# Antibody mutations against ribosomal protein L30

This antibody Fv covers a largely helical surface, with adjoining loops, on 50S ribosomal protein L30 from a Candidatus Woesearchaeota archaeon. The patch mixes acidic, basic, polar and hydrophobic side chains.

Target: MMAKKITKDVSAEIKGLLKEGKLVIGTSSVLKGLRSGRISRVFVSSNCPADVKEDIDNYSKLAGAEIVQLKYPNEELGDMCKKPFSISVLGVSKE

Starting antibody: VH: QVQLVQSGAEVKKPGSSVKVSCKASGGTFNSNIIHWVRQAPGQGLEWIGRINLSSGTTNYNQKFKGRATITADKSTSTAYMELSSLRSEDTAVYYCARREFSFDVDKEYWGQGTLVTVSS VL: QIQLTQSPSSLSASVGDRVTITCSASSSLDYIYWYQQKPGKAPKAWIYYTDILESGVPSRFSGSGSGTDYTLTISSLQPEDFATYYCQQKSSIPNTFGGGTKVEIK

Co-folded model of the target and the binder:
């Protein structure tokens, strides 16, 4: 697959997915979704812990899901999703 | 059989060094992170550090600054942890841990442990 | 360094009892890990990312929690559940473990 440069506002994309109910929030939920084949893309915070990043990489490879490395720290991702907690990992539901 | 096999028990004098090996066998071991943890007799678990095989990056618990060295040899599927300037409080069982990751198996494996005894 | 405090440090319970073990973190976390260790044996990974059971772990085990407070629950204690349980965080270096909770069967 050709690598695609991120040129659009990822924040707006995440907020749109949240509004549409297509956003899976949190490491446990995303990993469960990856294992069941329900997730097409994963967003990873800039400060995602190394062991989590490795598990996400492995699960996404097996599931055929795309990984998007964000420049936002997990605190900011929490704010974007209107949660009172930090979020290291978000997933996109396939439908 | 998926397993991590560690080198045998060692008795060391204060001021010396020990190098413990951890060989992976029986699995794909497609994860890159290997952790080292120790447990002193009758005590809890203490993280020493880790190595990422893909990047070669290591991270250590600051408690072991300058004394612990973690390395690996991908060709033999073996990781090593060397602890220098040994003290009596370094007497412990030393464990390695690594994730086996595949579609059917998602499990963290631990080696059997290596007892290191530091005494005069 | 993030400190994990487990409670209780030990407990005795009867077969069939519901057992709850807590792990409190000095800073907010997204998740924690649980390990089971029997005497003379290496620890076994038991629950990861707060509430996902490792392969082969009986369904009577569950994990929950968020932020600074996490629990491991055994819904109906069995004789083979006699062990020490440790929590761990891998979010911050150094990775740290709780002090352990020893579960004894009456």
């Amino acid at each position: 697959m050709m690598a695609k440069k991120i040129t659009k506002d990822v924040s707006a994309e995440i907020k749109g997915l949240l509004k549409e109910g297509k956003l899976v929030i949190g490491t446990s939920s995303v990993l469960k979704g990856l294992r069941s084949g329900r997730i097409s893309r994963v967003f990873v915070s800039s400060n995602c812990p190394a062991d989590v990043k490795e598990d996400i990489d492995n699960y996404s490879k097996l599931a055929g899901a795309e990984i998007v490395q964000l420049k936002y720290p997990n605190e900011e991702l929490g704010d974007m999703c209107k949660k009172p907690f930090s979020i290291s990992v978000l997933g996109v539901s396939k439908e | 059989q998926v397993q991590l096999v560690q080198s045998g028990a060692e008795v060391k004098k204060p001021g010396s060094s020990v190098k413990v090996s951890c060989k992976a066998s029986g699995g794909t071991f497609n994860s890159n992170i290997i952790h080292w943890v120790r447990q002193a007799p009758g005590q809890g678990l203490e993280w020493i550090g880790r190595i990422n095989l893909s990047s070669g990056t290591t991270n250590y618990n600051q408690k072991f600054k300058g004394r612990a060295t973690i390395t690996a040899d991908k060709s033999t599927s073996t990781a090593y942890m060397e602890l220098s300037s040994l003290r009596s409080e370094d007497t412990a069982v030393y464990y390695c841990a690594r994730r086996e990751f595949s579609f059917d198996v998602d499990k963290e494996y631990w080696g059997q442990g290596t007892l290191v005894t530091v005494s005069s | 360094q993030i400190q994990l405090t487990q409670s209780p440090s030990s407990l005795s319970a009867s077969v069939g009892d519901r057992v709850t073990i807590t792990c409190s973190a000095s800073s907010s976390l997204d998740y924690i890990y649980w390990y089971q260790q029997k005497p003379g044996k290496a620890p076994k990974a038991w629950i990861y990312y707060t509430d996902i059971l490792e392969s082969g772990v009986p369904s009577r085990f569950s994990g929950s929690g968020s932020g600074t407070d996490y629990t491991l629950t055994i819904s109906s204690l069995q004789p083979e559940d006699f062990a020490t349980y440790y929590c761990q965080q891998k979010s911050s270096i150094p990775n740290t473990f709780g002090g352990g909770t020893k579960v004894e069967i009456k």

Numbering is sequential along each chain. All structures and binding outcomes here are computed, not measured. Each mutant is compared with the parent, the best design so far, and only improvements carry forward.

## VH serine 31 to phenylalanine

Problem: How does a ring fare here in CDR-H1?

Solution: Phenylalanine brings a large predicted loss. The serine only grazes target Glu54 and Asn58, and the mutant cannot be placed reliably. Bulk may be unwelcome here.

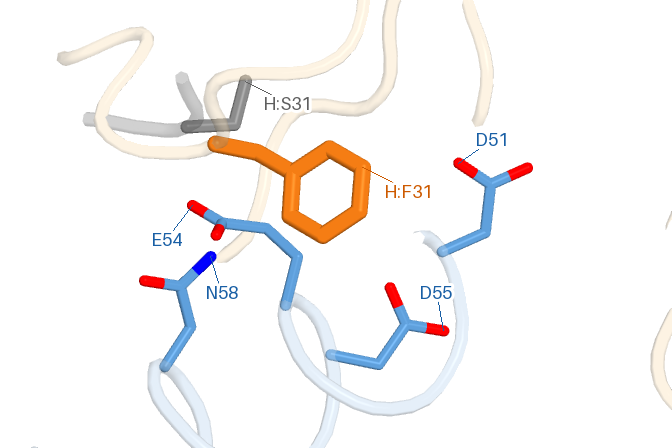
VH serine 31 (gray) to phenylalanine (orange), with target Glu54 and Asn58 (blue). Dashes in these pictures mark polar contacts in a single prediction; some don't hold up in repeat predictions, and the text doesn't count them.

## VL aspartate 30 to glutamate

Problem: What does lengthening this CDR-L1 acid do?

Solution: Glutamate is predicted to boost binding greatly, and this mutant becomes the parent. Aspartate merely brushes target Ser86 and Ser88. Glutamate packs against target Ile87 and hydrogen-bonds to Thr27 and to both the side chain and backbone of Ser88. Its extra methylene probably brings the carboxylate within reach of these donors.

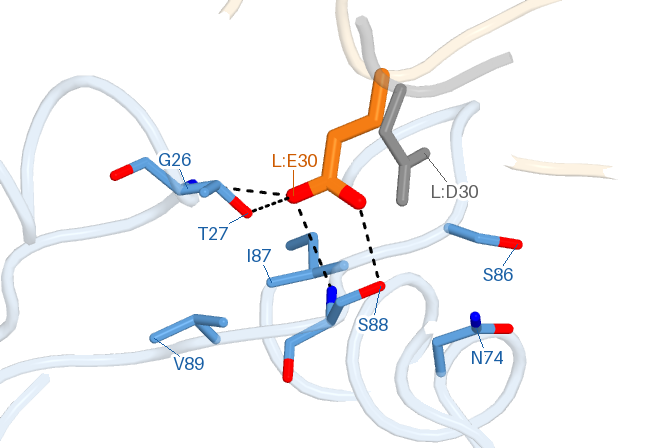
VL aspartate 30 to glutamate, with target Thr27, Ser86, Ile87 and Ser88.

## VH phenylalanine 101 to leucine

Problem: Does aromaticity matter at this CDR-H3 position?

Solution: Leucine leaves predicted binding about the same. Phenylalanine lies against target Glu54, Asp55 and Asn58, while leucine keeps only Asn58. A smaller hydrophobic group apparently suffices.

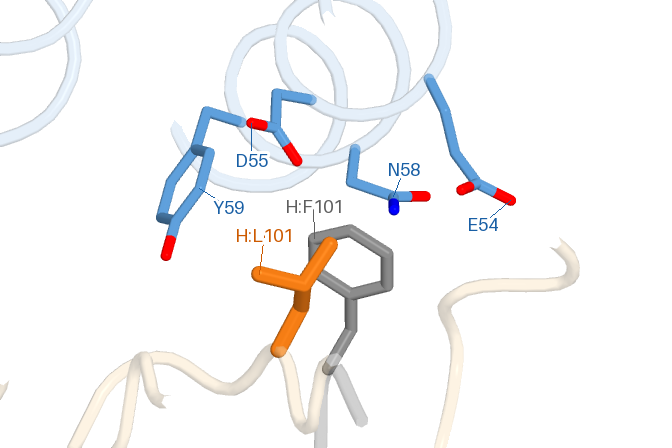
VH phenylalanine 101 to leucine, with target Glu54, Asp55 and Asn58.

## VH serine 31 to aspartate

Problem: How does an acid compare with serine here?

Solution: The aspartate mutant is predicted to bind far more weakly. Serine skims target Glu54, and the mutant has no dependable pose. Charge repulsion is possible, but phenylalanine also fares badly, suggesting a preference for something small and neutral.

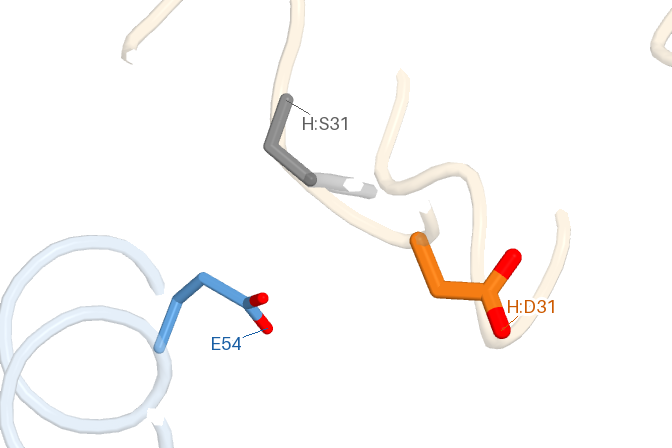
VH serine 31 to aspartate, with target Glu54.

## VL aspartate 51 to tyrosine

Problem: What follows when this CDR-L2 acid becomes aromatic?

Solution: Tyrosine is predicted to diminish binding sharply. Aspartate hydrogen-bonds to target Ser28 and forms a salt bridge with Lys32. The mutant's placement is uncertain, but losing that charge pair is a likely cause.

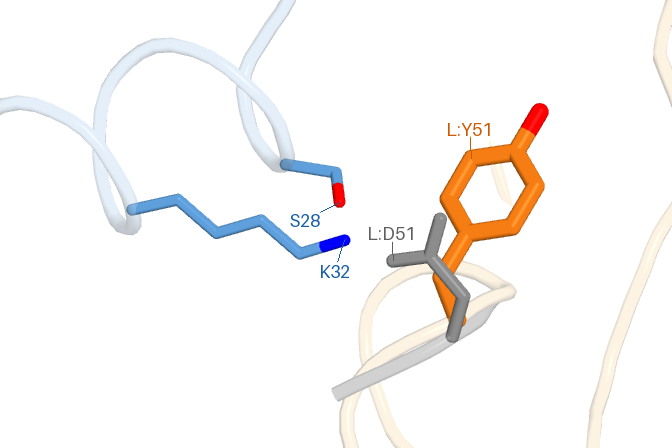
VL aspartate 51 to tyrosine, with target Ser28 and Lys32.

## VL isoleucine 52 to lysine

Problem: What does a positive charge do one position along?

Solution: Lysine causes a large predicted loss. Isoleucine rests against target Ser28, Leu31 and Lys32, whereas the mutant finds no convincing pose. Lysine may sacrifice nonpolar packing and repel target Lys32.

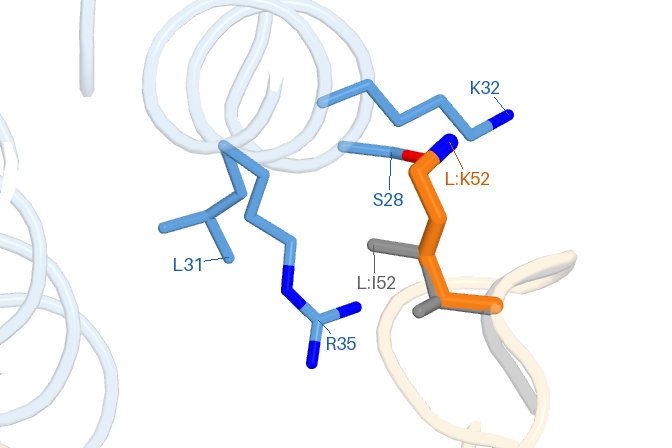
VL isoleucine 52 to lysine, overlaid on the parent's pose, with target Ser28, Leu31, Lys32 and Arg35.

## VL lysine 90 to proline

Problem: How does proline fare in CDR-L3?

Solution: The proline mutant is predicted to bind much more weakly. Lysine packs against target Asp51 and forms a salt bridge with it, while proline hardly reaches it. VL Ser91 gains contact with target Pro49, but VH Ile33 loses packing against target Ala50 and Asp51, so the damage seems to extend beyond the missing charge.

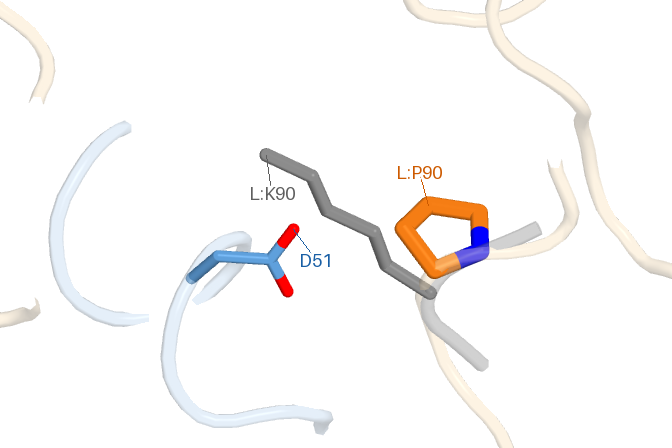
VL lysine 90 to proline, with target Asp51.

## VH isoleucine 33 to histidine

Problem: What happens with a polar ring at this CDR-H1 site?

Solution: A steep predicted loss follows with histidine. Isoleucine sits against target Ala50, Asp51 and Glu54, with a backbone hydrogen bond to Glu54. No trustworthy complex emerges for the mutant, perhaps because a flat, polar ring cannot reproduce that fit.

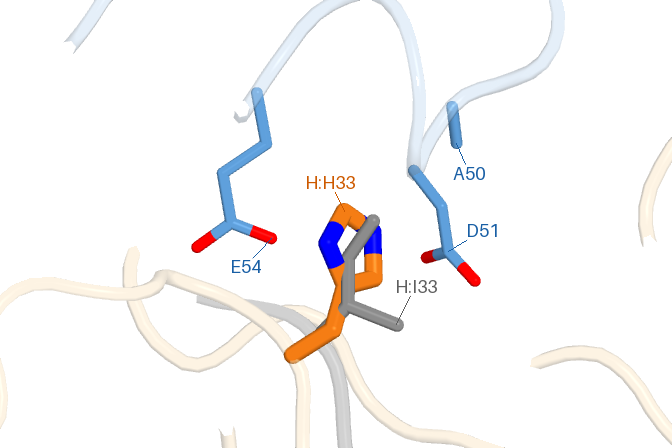
VH isoleucine 33 to histidine, with target Ala50, Asp51 and Glu54.

## VL lysine 90 to arginine

Problem: Does the choice of basic residue matter here?

Solution: With arginine, predicted binding is essentially unchanged. It loses lysine's packing against target Asp51 but keeps the salt bridge. Together with the proline result, this suggests that positive charge is what counts.

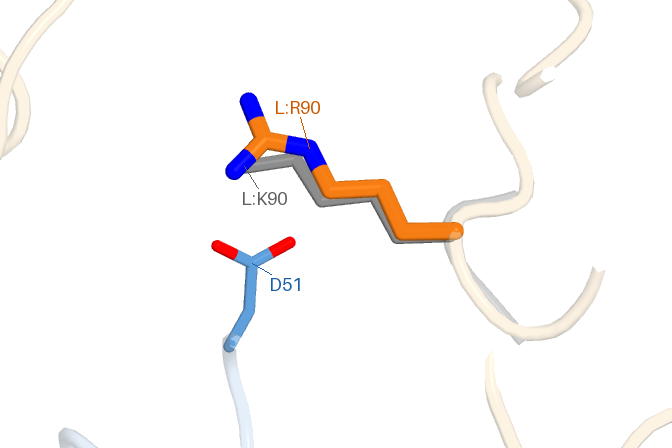
VL lysine 90 to arginine, with target Asp51.

## VH asparagine 32 to glycine

Problem: What does removing this CDR-H1 side chain do?

Solution: Glycine gives a predicted gain and joins the parent. Asparagine's backbone hydrogen bond to target Glu54 gives way to a glancing contact. Meanwhile VH Phe101 trades target Glu54 and Asp55 for Leu62. Glycine's flexibility may let the loops settle differently, giving the ring a more hydrophobic partner.

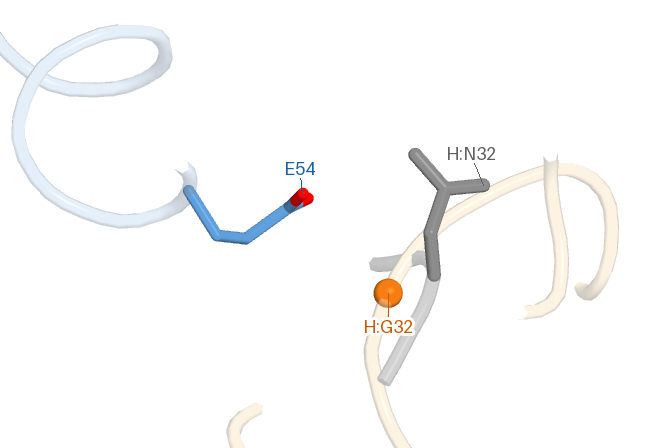
VH asparagine 32 to glycine, with target Glu54.

## VL tyrosine 33 to lysine

Problem: How does a basic residue fare here in CDR-L1?

Solution: Lysine is predicted to diminish binding greatly. Tyrosine lightly touches target Asp51, yet lysine finds no stable partner. VH His35 loses its hydrogen bond to that aspartate, although VL Glu30 and Tyr31 gain contacts with target Thr27. The original ring may help position its neighbors.

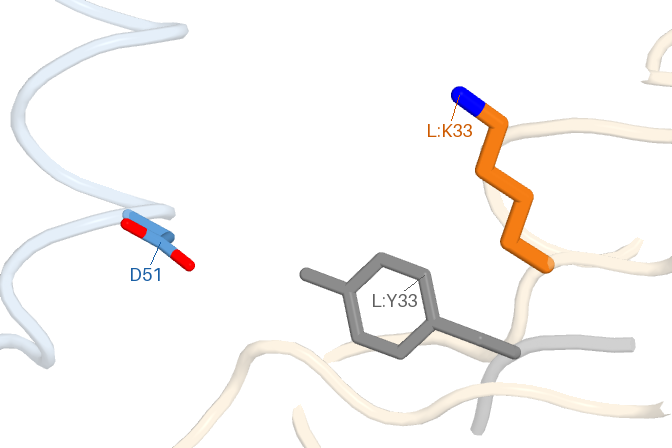
VL tyrosine 33 to lysine, with target Asp51.

## VH asparagine 52 to isoleucine

Problem: What if this CDR-H2 residue turns hydrophobic?

Solution: The isoleucine mutant is predicted to bind more tightly and becomes the parent. Asparagine has no lasting target contact, while isoleucine just reaches target Ala50 and Glu54. Such light contacts do not fully explain the result.

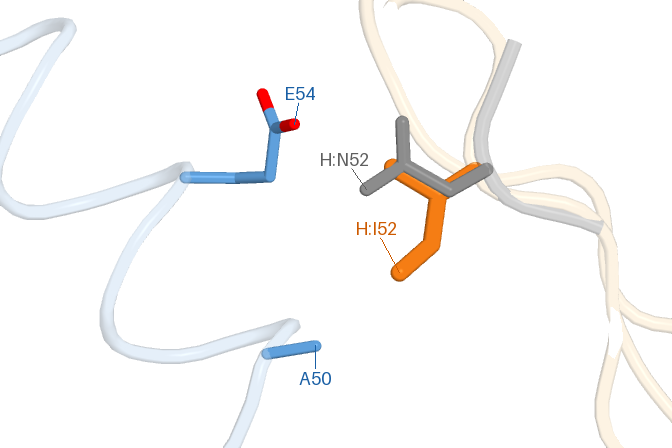
VH asparagine 52 to isoleucine, with target Ala50 and Glu54.

## VH aspartate 104 to glutamate

Problem: What does lengthening this CDR-H3 acid do?

Solution: Glutamate makes no appreciable difference to predicted binding. Neither acid consistently meets the target, so extra reach presumably offers nothing.

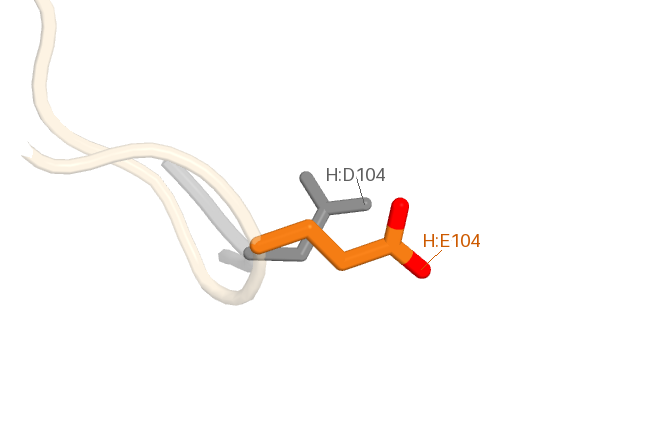
VH aspartate 104 to glutamate, with no target residue near enough to show.

## VH arginine 50 to isoleucine

Problem: How does a hydrophobic residue fare at this CDR-H2 site?

Solution: Isoleucine produces a large predicted loss. Arginine's salt bridge to target Asp51 is replaced by a faint contact with Ala50, probably leaving the acid's charge less well balanced.

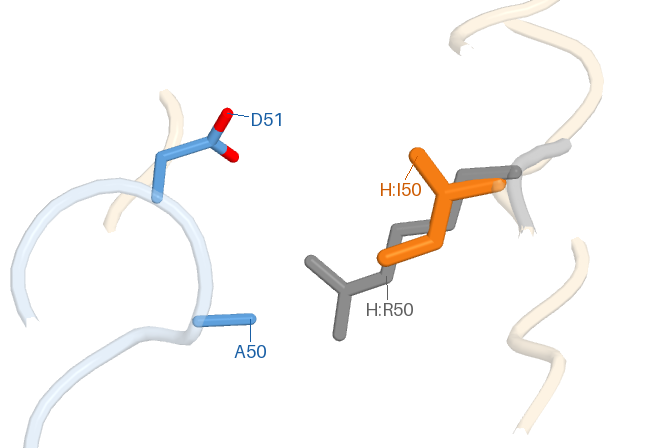
VH arginine 50 to isoleucine, with target Ala50 and Asp51.

## VL tyrosine 31 to phenylalanine

Problem: Does this CDR-L1 hydroxyl matter?

Solution: Predicted binding holds level with phenylalanine, so the parent keeps tyrosine. Both rings pack against target Val52, and phenylalanine also meets Thr27. The hydroxyl appears dispensable.

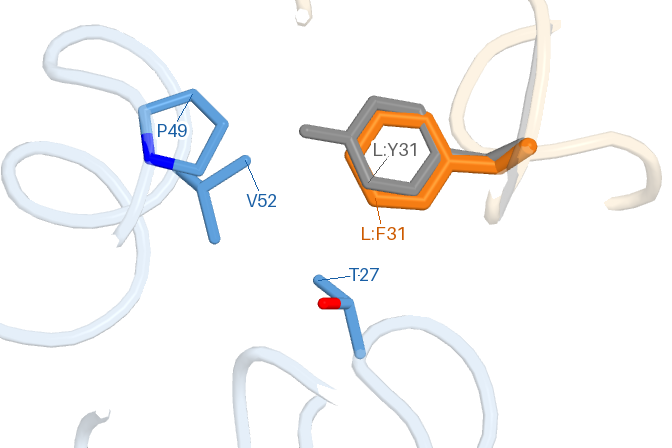
VL tyrosine 31 to phenylalanine, with target Thr27, Pro49 and Val52.

## What this target wants

The best design combines VL aspartate 30 to glutamate, VH asparagine 32 to glycine and VH asparagine 52 to isoleucine. It is predicted to bind far more tightly than the starting antibody.

Final antibody: VH: QVQLVQSGAEVKKPGSSVKVSCKASGGTFNSGIIHWVRQAPGQGLEWIGRIILSSGTTNYNQKFKGRATITADKSTSTAYMELSSLRSEDTAVYYCARREFSFDVDKEYWGQGTLVTVSS VL: QIQLTQSPSSLSASVGDRVTITCSASSSLEYIYWYQQKPGKAPKAWIYYTDILESGVPSRFSGSGSGTDYTLTISSLQPEDFATYYCQQKSSIPNTFGGGTKVEIK

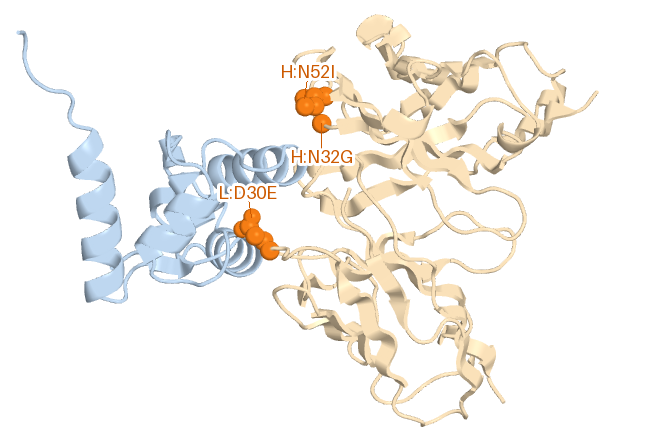
The final complex, with the target pale blue, the antibody pale orange and mutated side chains as orange spheres.

The predictions favor surrounding target Asp51 with positive charges at VH 50 and VL 90, alongside a hydrogen bond from VH His35 and branched hydrophobic packing from VH Ile33. Target Ser28 and Lys32 suit an acid at VL 51 beside a hydrophobic residue at VL 52, while the target's Ser88 loop suits the longer acid at VL 30.

Glycine at VH 32 and isoleucine at VH 52 are also favored. VH 101 accepts phenylalanine or leucine, and VL 31 tyrosine or phenylalanine. VL Tyr48, VL Tyr49 and VH Asp106 contact the target's helices but are untested.

The predictions argue against removing the salt bridges, putting the tested polar residues at VH 33 or VL 52, replacing VL Tyr33 with lysine, or adding bulk or negative charge at VH 31. Even a residue that scarcely meets the target can be costly to change.